# Changing a nanobody against a Kushneria DUF218 protein

Target, a DUF218 domain-containing protein from Kushneria: MEQHSKVQHAHATDIIETLPVNEHSDVIFVLGSAHSHDDIARVTAERFKTFERAIVISGYSDESSNIKSLIVALGVPSSRIECEHKASNTLENFLYSKALLDMASPRRSIEIVCKDYSAPRVYLTALKTLKEWKIGIHPYRLNAVTPTIFLQKFMAETHKIGKYASKGHITSPDAIGFNPDIFIDRA

Starting nanobody: QVQLQESGGGLVQAGGSLRLSCAASGRTDPLGATGWFRQAPGKEREFVAAIIFKKGIPKYVDSVKGRFTISRDNSKNTVYLEMNSLKPEDTAVYYCGASVDDDDDDDFDLYADYWGQGTQVTVSS

Modelled complex:
């Protein structure tokens, strides 16, 4: 029982950790969230300070503006940050931000800051919407997400990946080398 | 962590009404959705209704549309399920569920991160 959970958790972690990195991209792309804006801002400011570049934040309503304000308070110039305000899901984050991303990234090179449990789906969405881009993922863990909650959310992500692949919203999960046994529900 | 406390269940005659409450306590600030599931004897737990906090838009299973209303009182960390025109087939244990911060609102009806203990609703003929 607990040994099986540890195997599932290890597989999830391995998948996330093997996603591409791109620490010297043209642009940092930040997906908005309903909560945890402080954590997102700290991670984003750290990425900016490691290698300074444009930041694009996409989110619903005031999410991106709130995150921007916190990043600015951490010392990042406001002029380096552009916001998109209408996206309400991952696909829309990419579609509605495309013009901003194109303007910020002459080399078509992006680093995406996103929650670790959704990182595989975010990457597959990026492959679909940003064809011929050099894509890297910088995942982070929300403080409220315990290991048990992480595994539950990652298992839900496998269902979302199947659903969205069938809708044509994302690239096939074959692109990230998912172990087929992860998709088999033990319950 | 998060604790969920349901209340408002009971016995009611067909055609009657009940209002269920789900009060959340503890570290509730990262919650992005709260909803209701139910389980009748010998059956699997099924989704009933949810509210996704980001948009404030309710979601319902077809069998309760037009009869049940979910709503949220932000000031009290409480979500309500107003159940009208109750039928014997609505008899079940009703569970409150809550989820940490959801980025996409399409899939809450699949699972919750936290569960309450349940409250019995019995609808008699």
């Amino acid at each position: 029982m607990e040994q099986h959970s540890k195997v599932q958790h290890a597989h999830a972690t391995d998948i996330i950790e093997t996603l591409p990195v791109n620490e010297h991209s043209d642009v940092i792309f930040v997906l908005g969230s309903a909560h945890s804006h402080d954590d997102i801002a700290r991670v984003t400011a750290e990425r900016f300070k490691t290698f300074e570049r444009a930041i694009v934040i996409s989110g619903y309503s005031d999410e991106s503006s709130n995150i921007k304000s916190l990043i600015v308070a951490l010392g990042v110039p406001s002029s380096r940050i552009e916001c998109e305000h209408k996206a309400s899901n991952t696909l829309e984050n990419f579609l509605y931000s495309k013009a901003l991303l194109d303007m910020a990234s002459p080399r078509r090179s992006i680093e995406i800051v996103c929650k670790d449990y959704s990182a595989p789906r975010v990457y597959l969405t990026a492959l679909k919407t940003l064809k011929e881009w050099k894509i890297g993922i910088h995942p982070y863990r929300l403080n409220a997400v315990t290991p048990t909650i992480f595994l539950q959310k990652f298992m839900a992500e496998t269902h979302k990946i199947g659903k969205y692949a069938s809708k044509g919203h994302i690239t096939s999960p074959d692109a990230i080398g998912f172990n087929p046994d992860i998709f088999i529900d033990r319950a | 962590q998060v604790q969920l406390q349901e209340s408002g269940g009971g016995l009611v005659q067909a055609g009657g009404s009940l209002r269920l409450s789900c009060a959340a306590s503890g570290r509730t600030d990262p919650l992005g959705a709260t909803g209701w599931f139910r389980q009748a004897p010998g059956k699997e737990r099924e989704f009933v209704a949810a509210i996704i906090f980001k948009k404030g838009i309710p979601k319902y299973v077809d069998s309760v549309k037009g009869r049940f209303t979910i709503s949220r009182d932000n000031s009290k960390n409480t979500v309500y399920l107003e159940m009208n025109s109750l039928k014997p087939e609505d008899t079940a244990v009703y569970y409150c569920g809550a989820s940490v911060d959801d980025d996409d609102d399409d899939d809450f009806d699949l699972y919750a991160d936290y569960w309450g203990q349940g409250t019995q609703v019995t609808v008699s003929s």

The site combines target loops carrying His35, Tyr60, Ser88 and Ala144 with helices bearing Arg121, Lys153, Lys160 and Lys163. Numbering is sequential along each chain, not by an antibody scheme.

All structures and binding effects here are computed, not measured. Each round modifies the incumbent, the best design so far. The starting nanobody has no reliable pose.

## Round 1

Changing Lys55 to His in CDR2 and Val100 to Ile in CDR3 strengthens the modelled interaction. A pose emerges, with His55 against target Tyr60. Ile100 lies against target Ala144, Ile149 and Lys153, and its backbone hydrogen-bonds to that lysine. Both changes carry forward, although this round cannot apportion the credit.

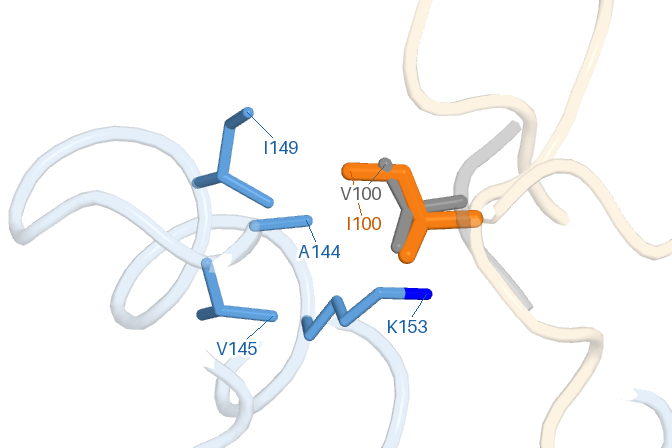
Val100 to Ile near target Ala144, Ile149 and Lys153, with the old side chain gray, the new one orange and target residues blue. The close-ups each come from a single predicted structure, whose polar contacts are dashed; only those that persist from model to model count as bonds in the text.

## Round 2

With Ile100 to Glu, the modelled interaction gets weaker. No dependable pose remains, perhaps because a carboxylate suits the nonpolar surface of target Ala144 and Ile149 poorly. Ile100 stays.

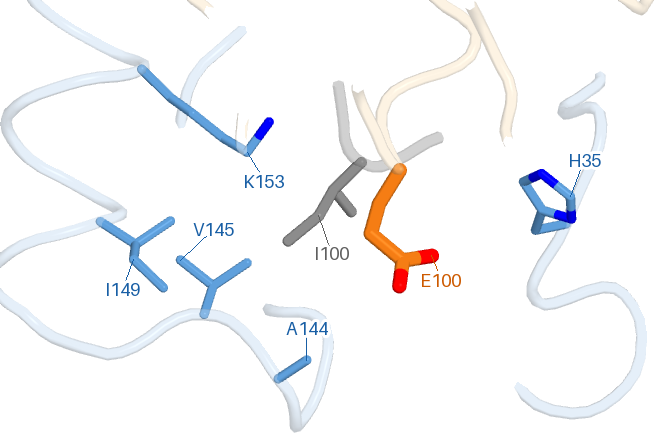
Ile100 to Glu near target Ala144, Ile149 and Lys153.

## Round 3

Leu110 to Asp and Tyr111 to Ser, both in CDR3, weaken the modelled interaction. Leu110 rested on target His159, and Tyr111 on target Lys153 and Ala156. Without these bulky side chains the pose is uncertain, and neither change is kept.

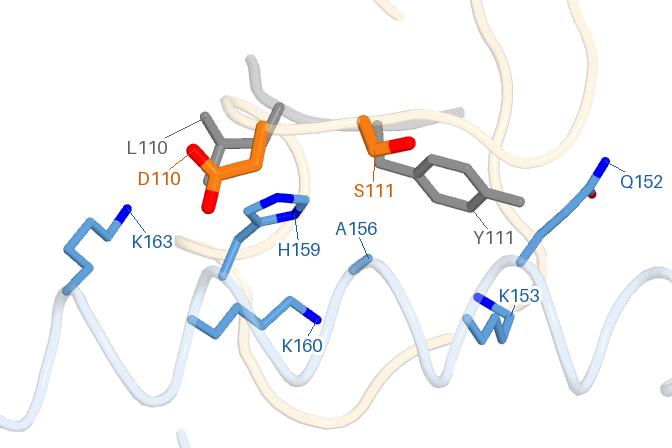
Leu110 to Asp and Tyr111 to Ser near target Lys153, Ala156 and His159.

## Round 4

Gly32 to Leu in CDR1 makes the modelled interaction much weaker. The glycine only grazed target His35, yet the variant cannot be placed reliably. The loop may need glycine's small size or flexibility, and Gly32 remains.

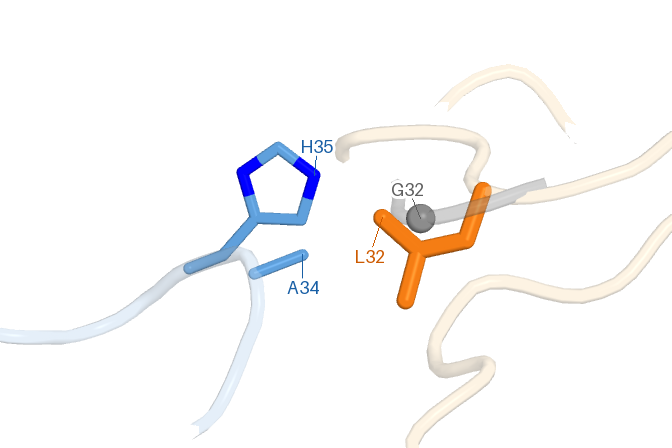
Gly32 to Leu near target Ala34 and His35.

## Round 5

Tyr111 to Ser alone gives a weaker modelled interaction and is discarded. Serine presumably cannot replace the ring's coverage of target Lys153 and Ala156, and the pose is again uncertain. This change could account for round 3 without Asp110.

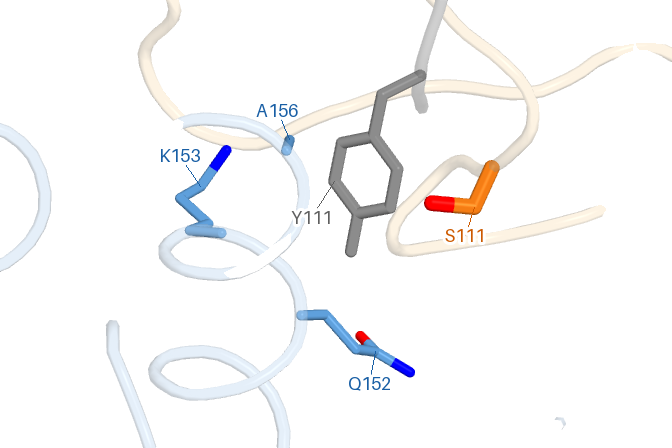
Tyr111 to Ser near target Gln152, Lys153 and Ala156.

## Round 6

After Asp106 to Trp in CDR3, the modelled interaction weakens. The aspartate's marginal contact with target Asn89 does little to explain why the variant lacks a clear pose. The incumbent stands.

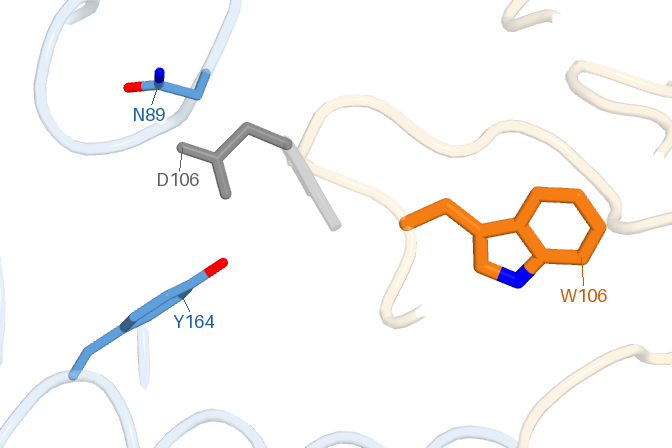
Asp106 to Trp near target Asn89 and Tyr164, with the variant overlaid on the earlier pose.

## Round 7

Leu31 to Gln in CDR1 weakens the modelled interaction and is dropped. Leu31 hydrogen-bonded to target His35 through its backbone, which glutamine could also do, so the contacts leave the loss of a defined pose unexplained.

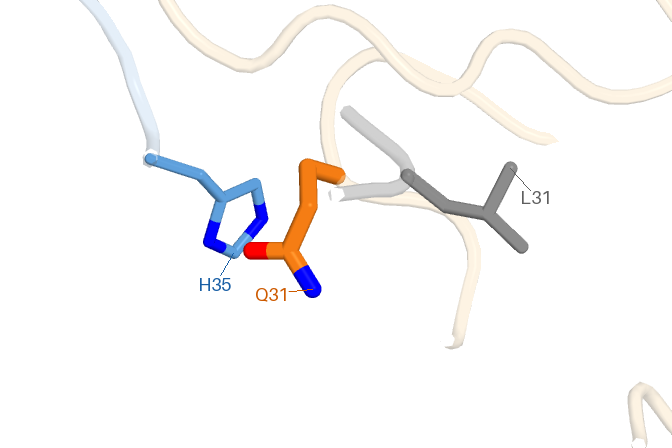
Leu31 to Gln near target His35, with the variant overlaid on the earlier pose.

## Round 8

With Pro30 to Ile in CDR1, the modelled interaction gets stronger, making this the incumbent. Ile30 keeps proline's contact with target Ala144 and adds a backbone hydrogen bond to target His35, possibly because it has the amide hydrogen proline lacks.

Binder Asp29 and Leu31 lose their bonds to that histidine, while the Ile100 backbone switches to it from target Lys153. Binder Ser99 now bonds to target Lys153, and Asp102 to the backbone of target Ala34.

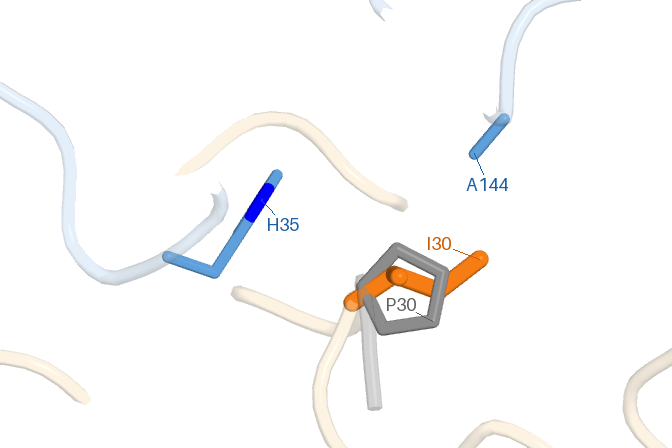
Pro30 to Ile near target His35 and Ala144.

## Round 9

Asp103 to Ser in CDR3 yields a weaker modelled interaction. The aspartate hydrogen-bonded to target Thr90 and formed salt bridges with target Arg121 and Lys160, whereas serine only brushes the site. Binder Asp104 picks up the arginine, apparently without fully compensating. Asp103 is retained.

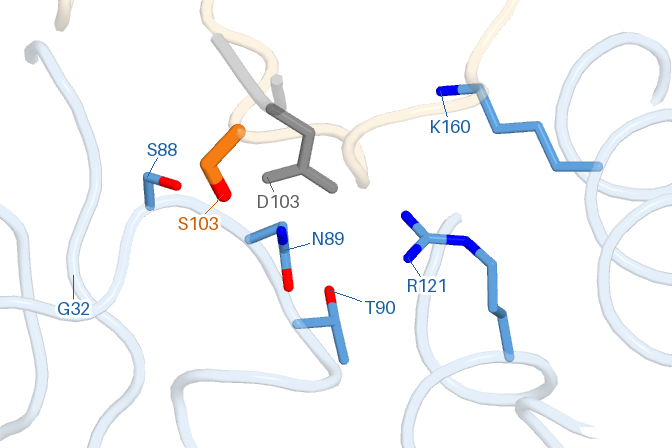
Asp103 to Ser near target Thr90, Arg121 and Lys160.

## Round 10

The modelled interaction weakens when Asp101 to Tyr and Asp105 to Gly are combined in CDR3. Asp101 paired with target Lys153 and hydrogen-bonded to target Tyr117, while Asp105 bonded to target Tyr164. Their replacements make only glancing contacts. Either loss could be responsible, and both aspartates stay.

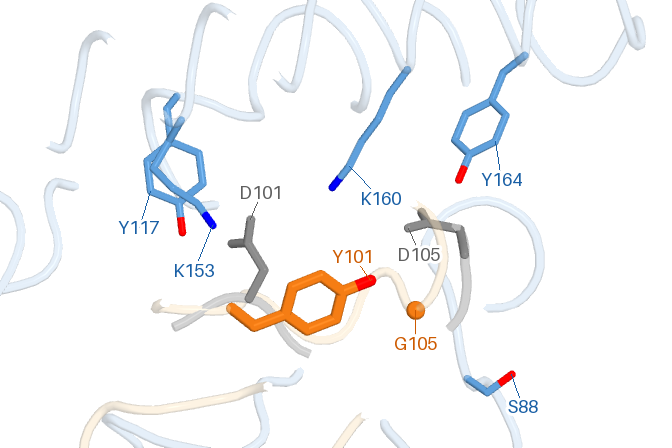
Asp101 to Tyr and Asp105 to Gly near target Tyr117, Lys153 and Tyr164.

## Round 11

Leu110 to Arg leaves the modelled interaction essentially unchanged. Leucine no longer has a steady target contact, while arginine rests on and hydrogen-bonds to target His159. Binder Asp103 loses its bond to target Thr90, which may offset the gain. The incumbent is kept.

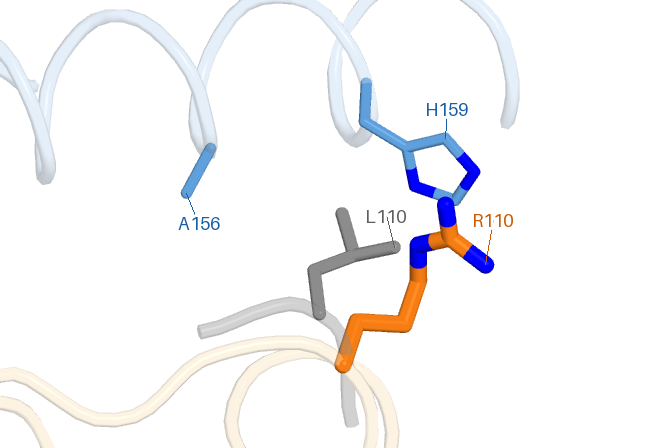
Leu110 to Arg near target Ala156 and His159.

## Round 12

His55 to Lys, restoring the starting residue, makes the modelled interaction much stronger. Lysine preserves the contact with target Tyr60 and also touches and hydrogen-bonds to target Ser88, probably helped by its longer reach. Binder Ile100 gains packing against target Tyr117 and Lys153.

This becomes the incumbent, and suggests that the gain in round 1 came from Ile100.

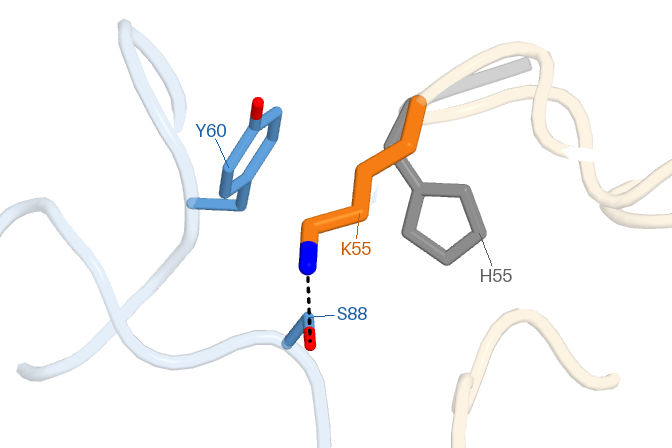
His55 to Lys near target Tyr60 and Ser88.

## Round 13

Ser99 to Asp in CDR3, together with Leu110 to Arg, greatly weakens the modelled interaction. Position 99 exchanges a hydrogen bond to target Lys153 for a salt bridge, and Arg110 again reaches target His159. However, binder Asp101 loses target Lys160, and Asp104 loses target Asn89. The effects cannot be separated here, and both changes are dropped.

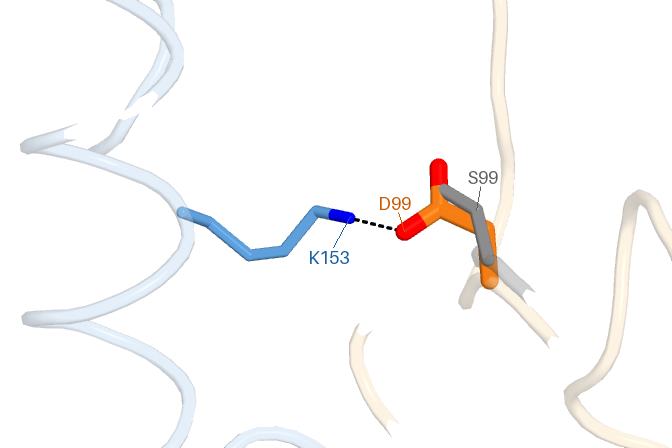
Ser99 to Asp near target Lys153.

## Round 14

Leu110 to Arg alone now gives a much weaker modelled interaction and is rejected. Arginine still gains target His159, but binder Asp103, Asp104 and Asp105 lose bonds to target Arg121, Asn89 and Tyr164, respectively.

Since this change was neutral alongside His55, its cost appears to depend on the surrounding design. It could also explain round 13 without Asp99.

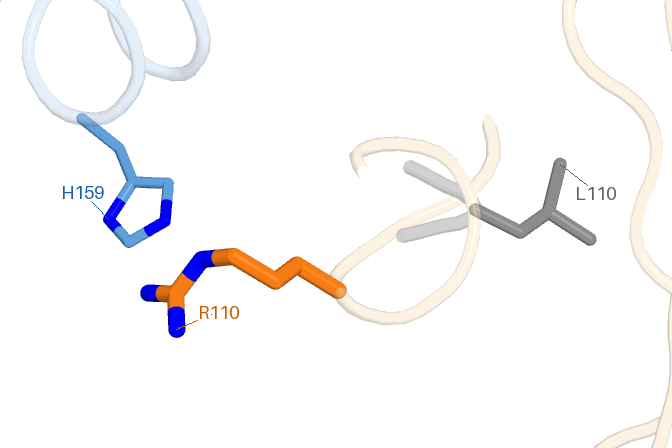
Leu110 to Arg near target His159, with the old binder overlaid on the new pose.

## Round 15

With Ser99 to Met and Asp102 to Tyr in CDR3, the modelled interaction gets far weaker. Methionine cannot reproduce serine's hydrogen bond to target Lys153. Tyrosine removes a possible repulsion from target Glu63, but gives up the bond to target Ala34 and finds no steady partner. Neither change is isolated or kept.

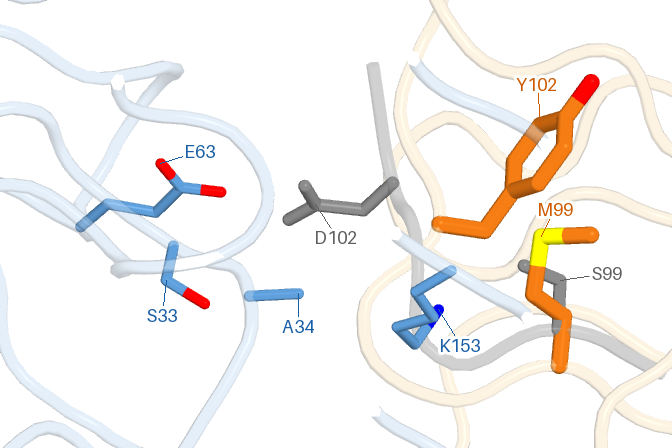
Ser99 to Met and Asp102 to Tyr near target Ala34, Glu63 and Lys153.

## Round 16

Asp113 to Tyr in CDR3 weakens the modelled interaction. The pose shifts as tyrosine settles against target Ile149 and Gln152 and hydrogen-bonds to target Arg186. These contacts seem not to repay the loss of aspartate's salt bridge with target Lys153, so Asp113 stays.

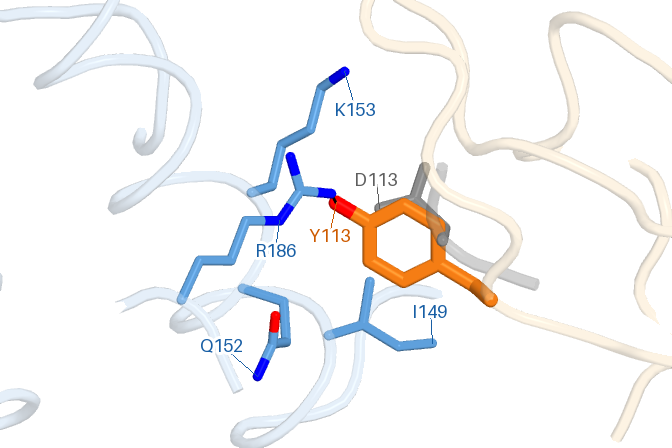
Asp113 to Tyr near target Ile149, Gln152, Lys153 and Arg186.

## Round 17

Asp113 to Val leaves the modelled interaction much weaker and is discarded. Valine also removes the salt bridge with target Lys153, and no credible pose remains. Both substitutions point to a preference for negative charge here.

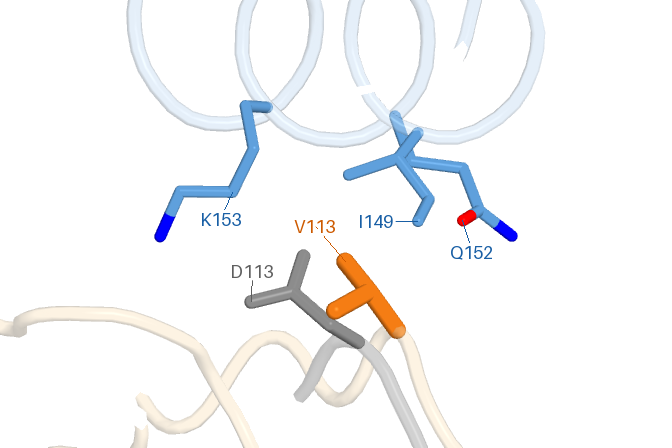
Asp113 to Val near target Ile149, Gln152 and Lys153.

## Round 18

The modelled interaction weakens sharply with Ile30 to Trp. Tryptophan contacts target Asn143 and Ala144, but the pose shifts, and binder positions 30 and 100 lose their backbone bonds to target His35. The ring may be too large for the earlier arrangement. Ile30 remains.

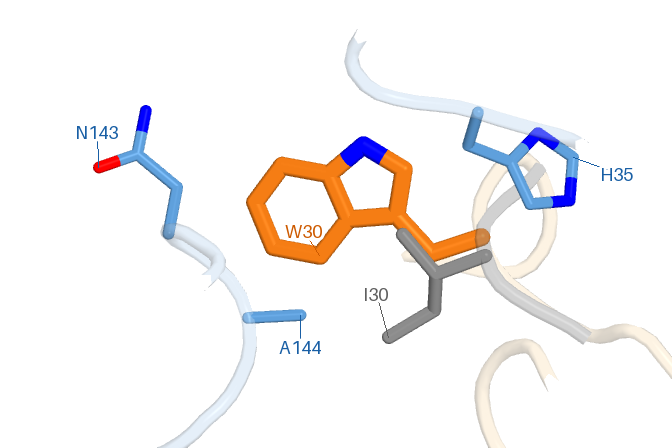
Ile30 to Trp near target His35, Asn143 and Ala144.

## The resulting design

The best design is that of round 12: QVQLQESGGGLVQAGGSLRLSCAASGRTDILGATGWFRQAPGKEREFVAAIIFKKGIPKYVDSVKGRFTISRDNSKNTVYLEMNSLKPEDTAVYYCGASIDDDDDDDFDLYADYWGQGTQVTVSS

It differs from the start only by Pro30 to Ile and Val100 to Ile. Its modelled interaction is much stronger, although the predicted interface is only moderately confident.

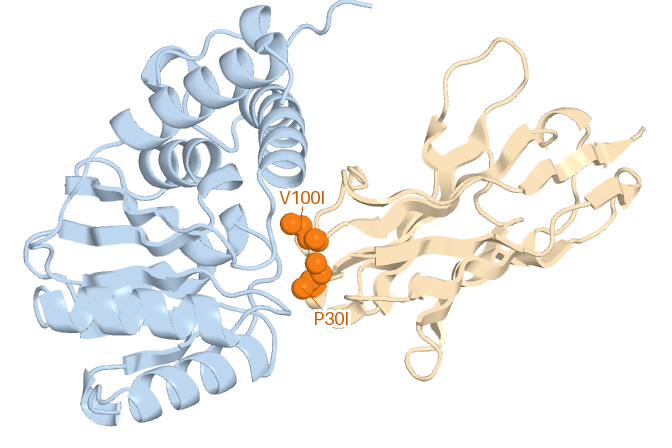
The final complex, with the target pale blue, the binder pale orange and the changed side chains as orange spheres.

## What the predictions favor

The predictions favor an acidic CDR3 facing the target's basic residues. Binder Asp103 pairs with target Arg121, and Asp113 with target Lys153; replacing either weakens the modelled interaction. Binder Asp101, Asp107 and Asp109 add salt bridges to target lysines, though none is tested alone.

Around these charges, the models prefer isoleucine at binder positions 30 and 100, whose backbones both bond to target His35. They also favor tyrosine at binder position 111 against the helix bearing target Ala156, and lysine over histidine at 55 beside target Tyr60 and Ser88.

On the binder, the predictions argue against bulk at 32 and 106, tryptophan at 30, glutamine at 31, glutamate at 100 and, alongside Lys55, arginine at 110. A new contact is worth judging against the bonds it displaces elsewhere.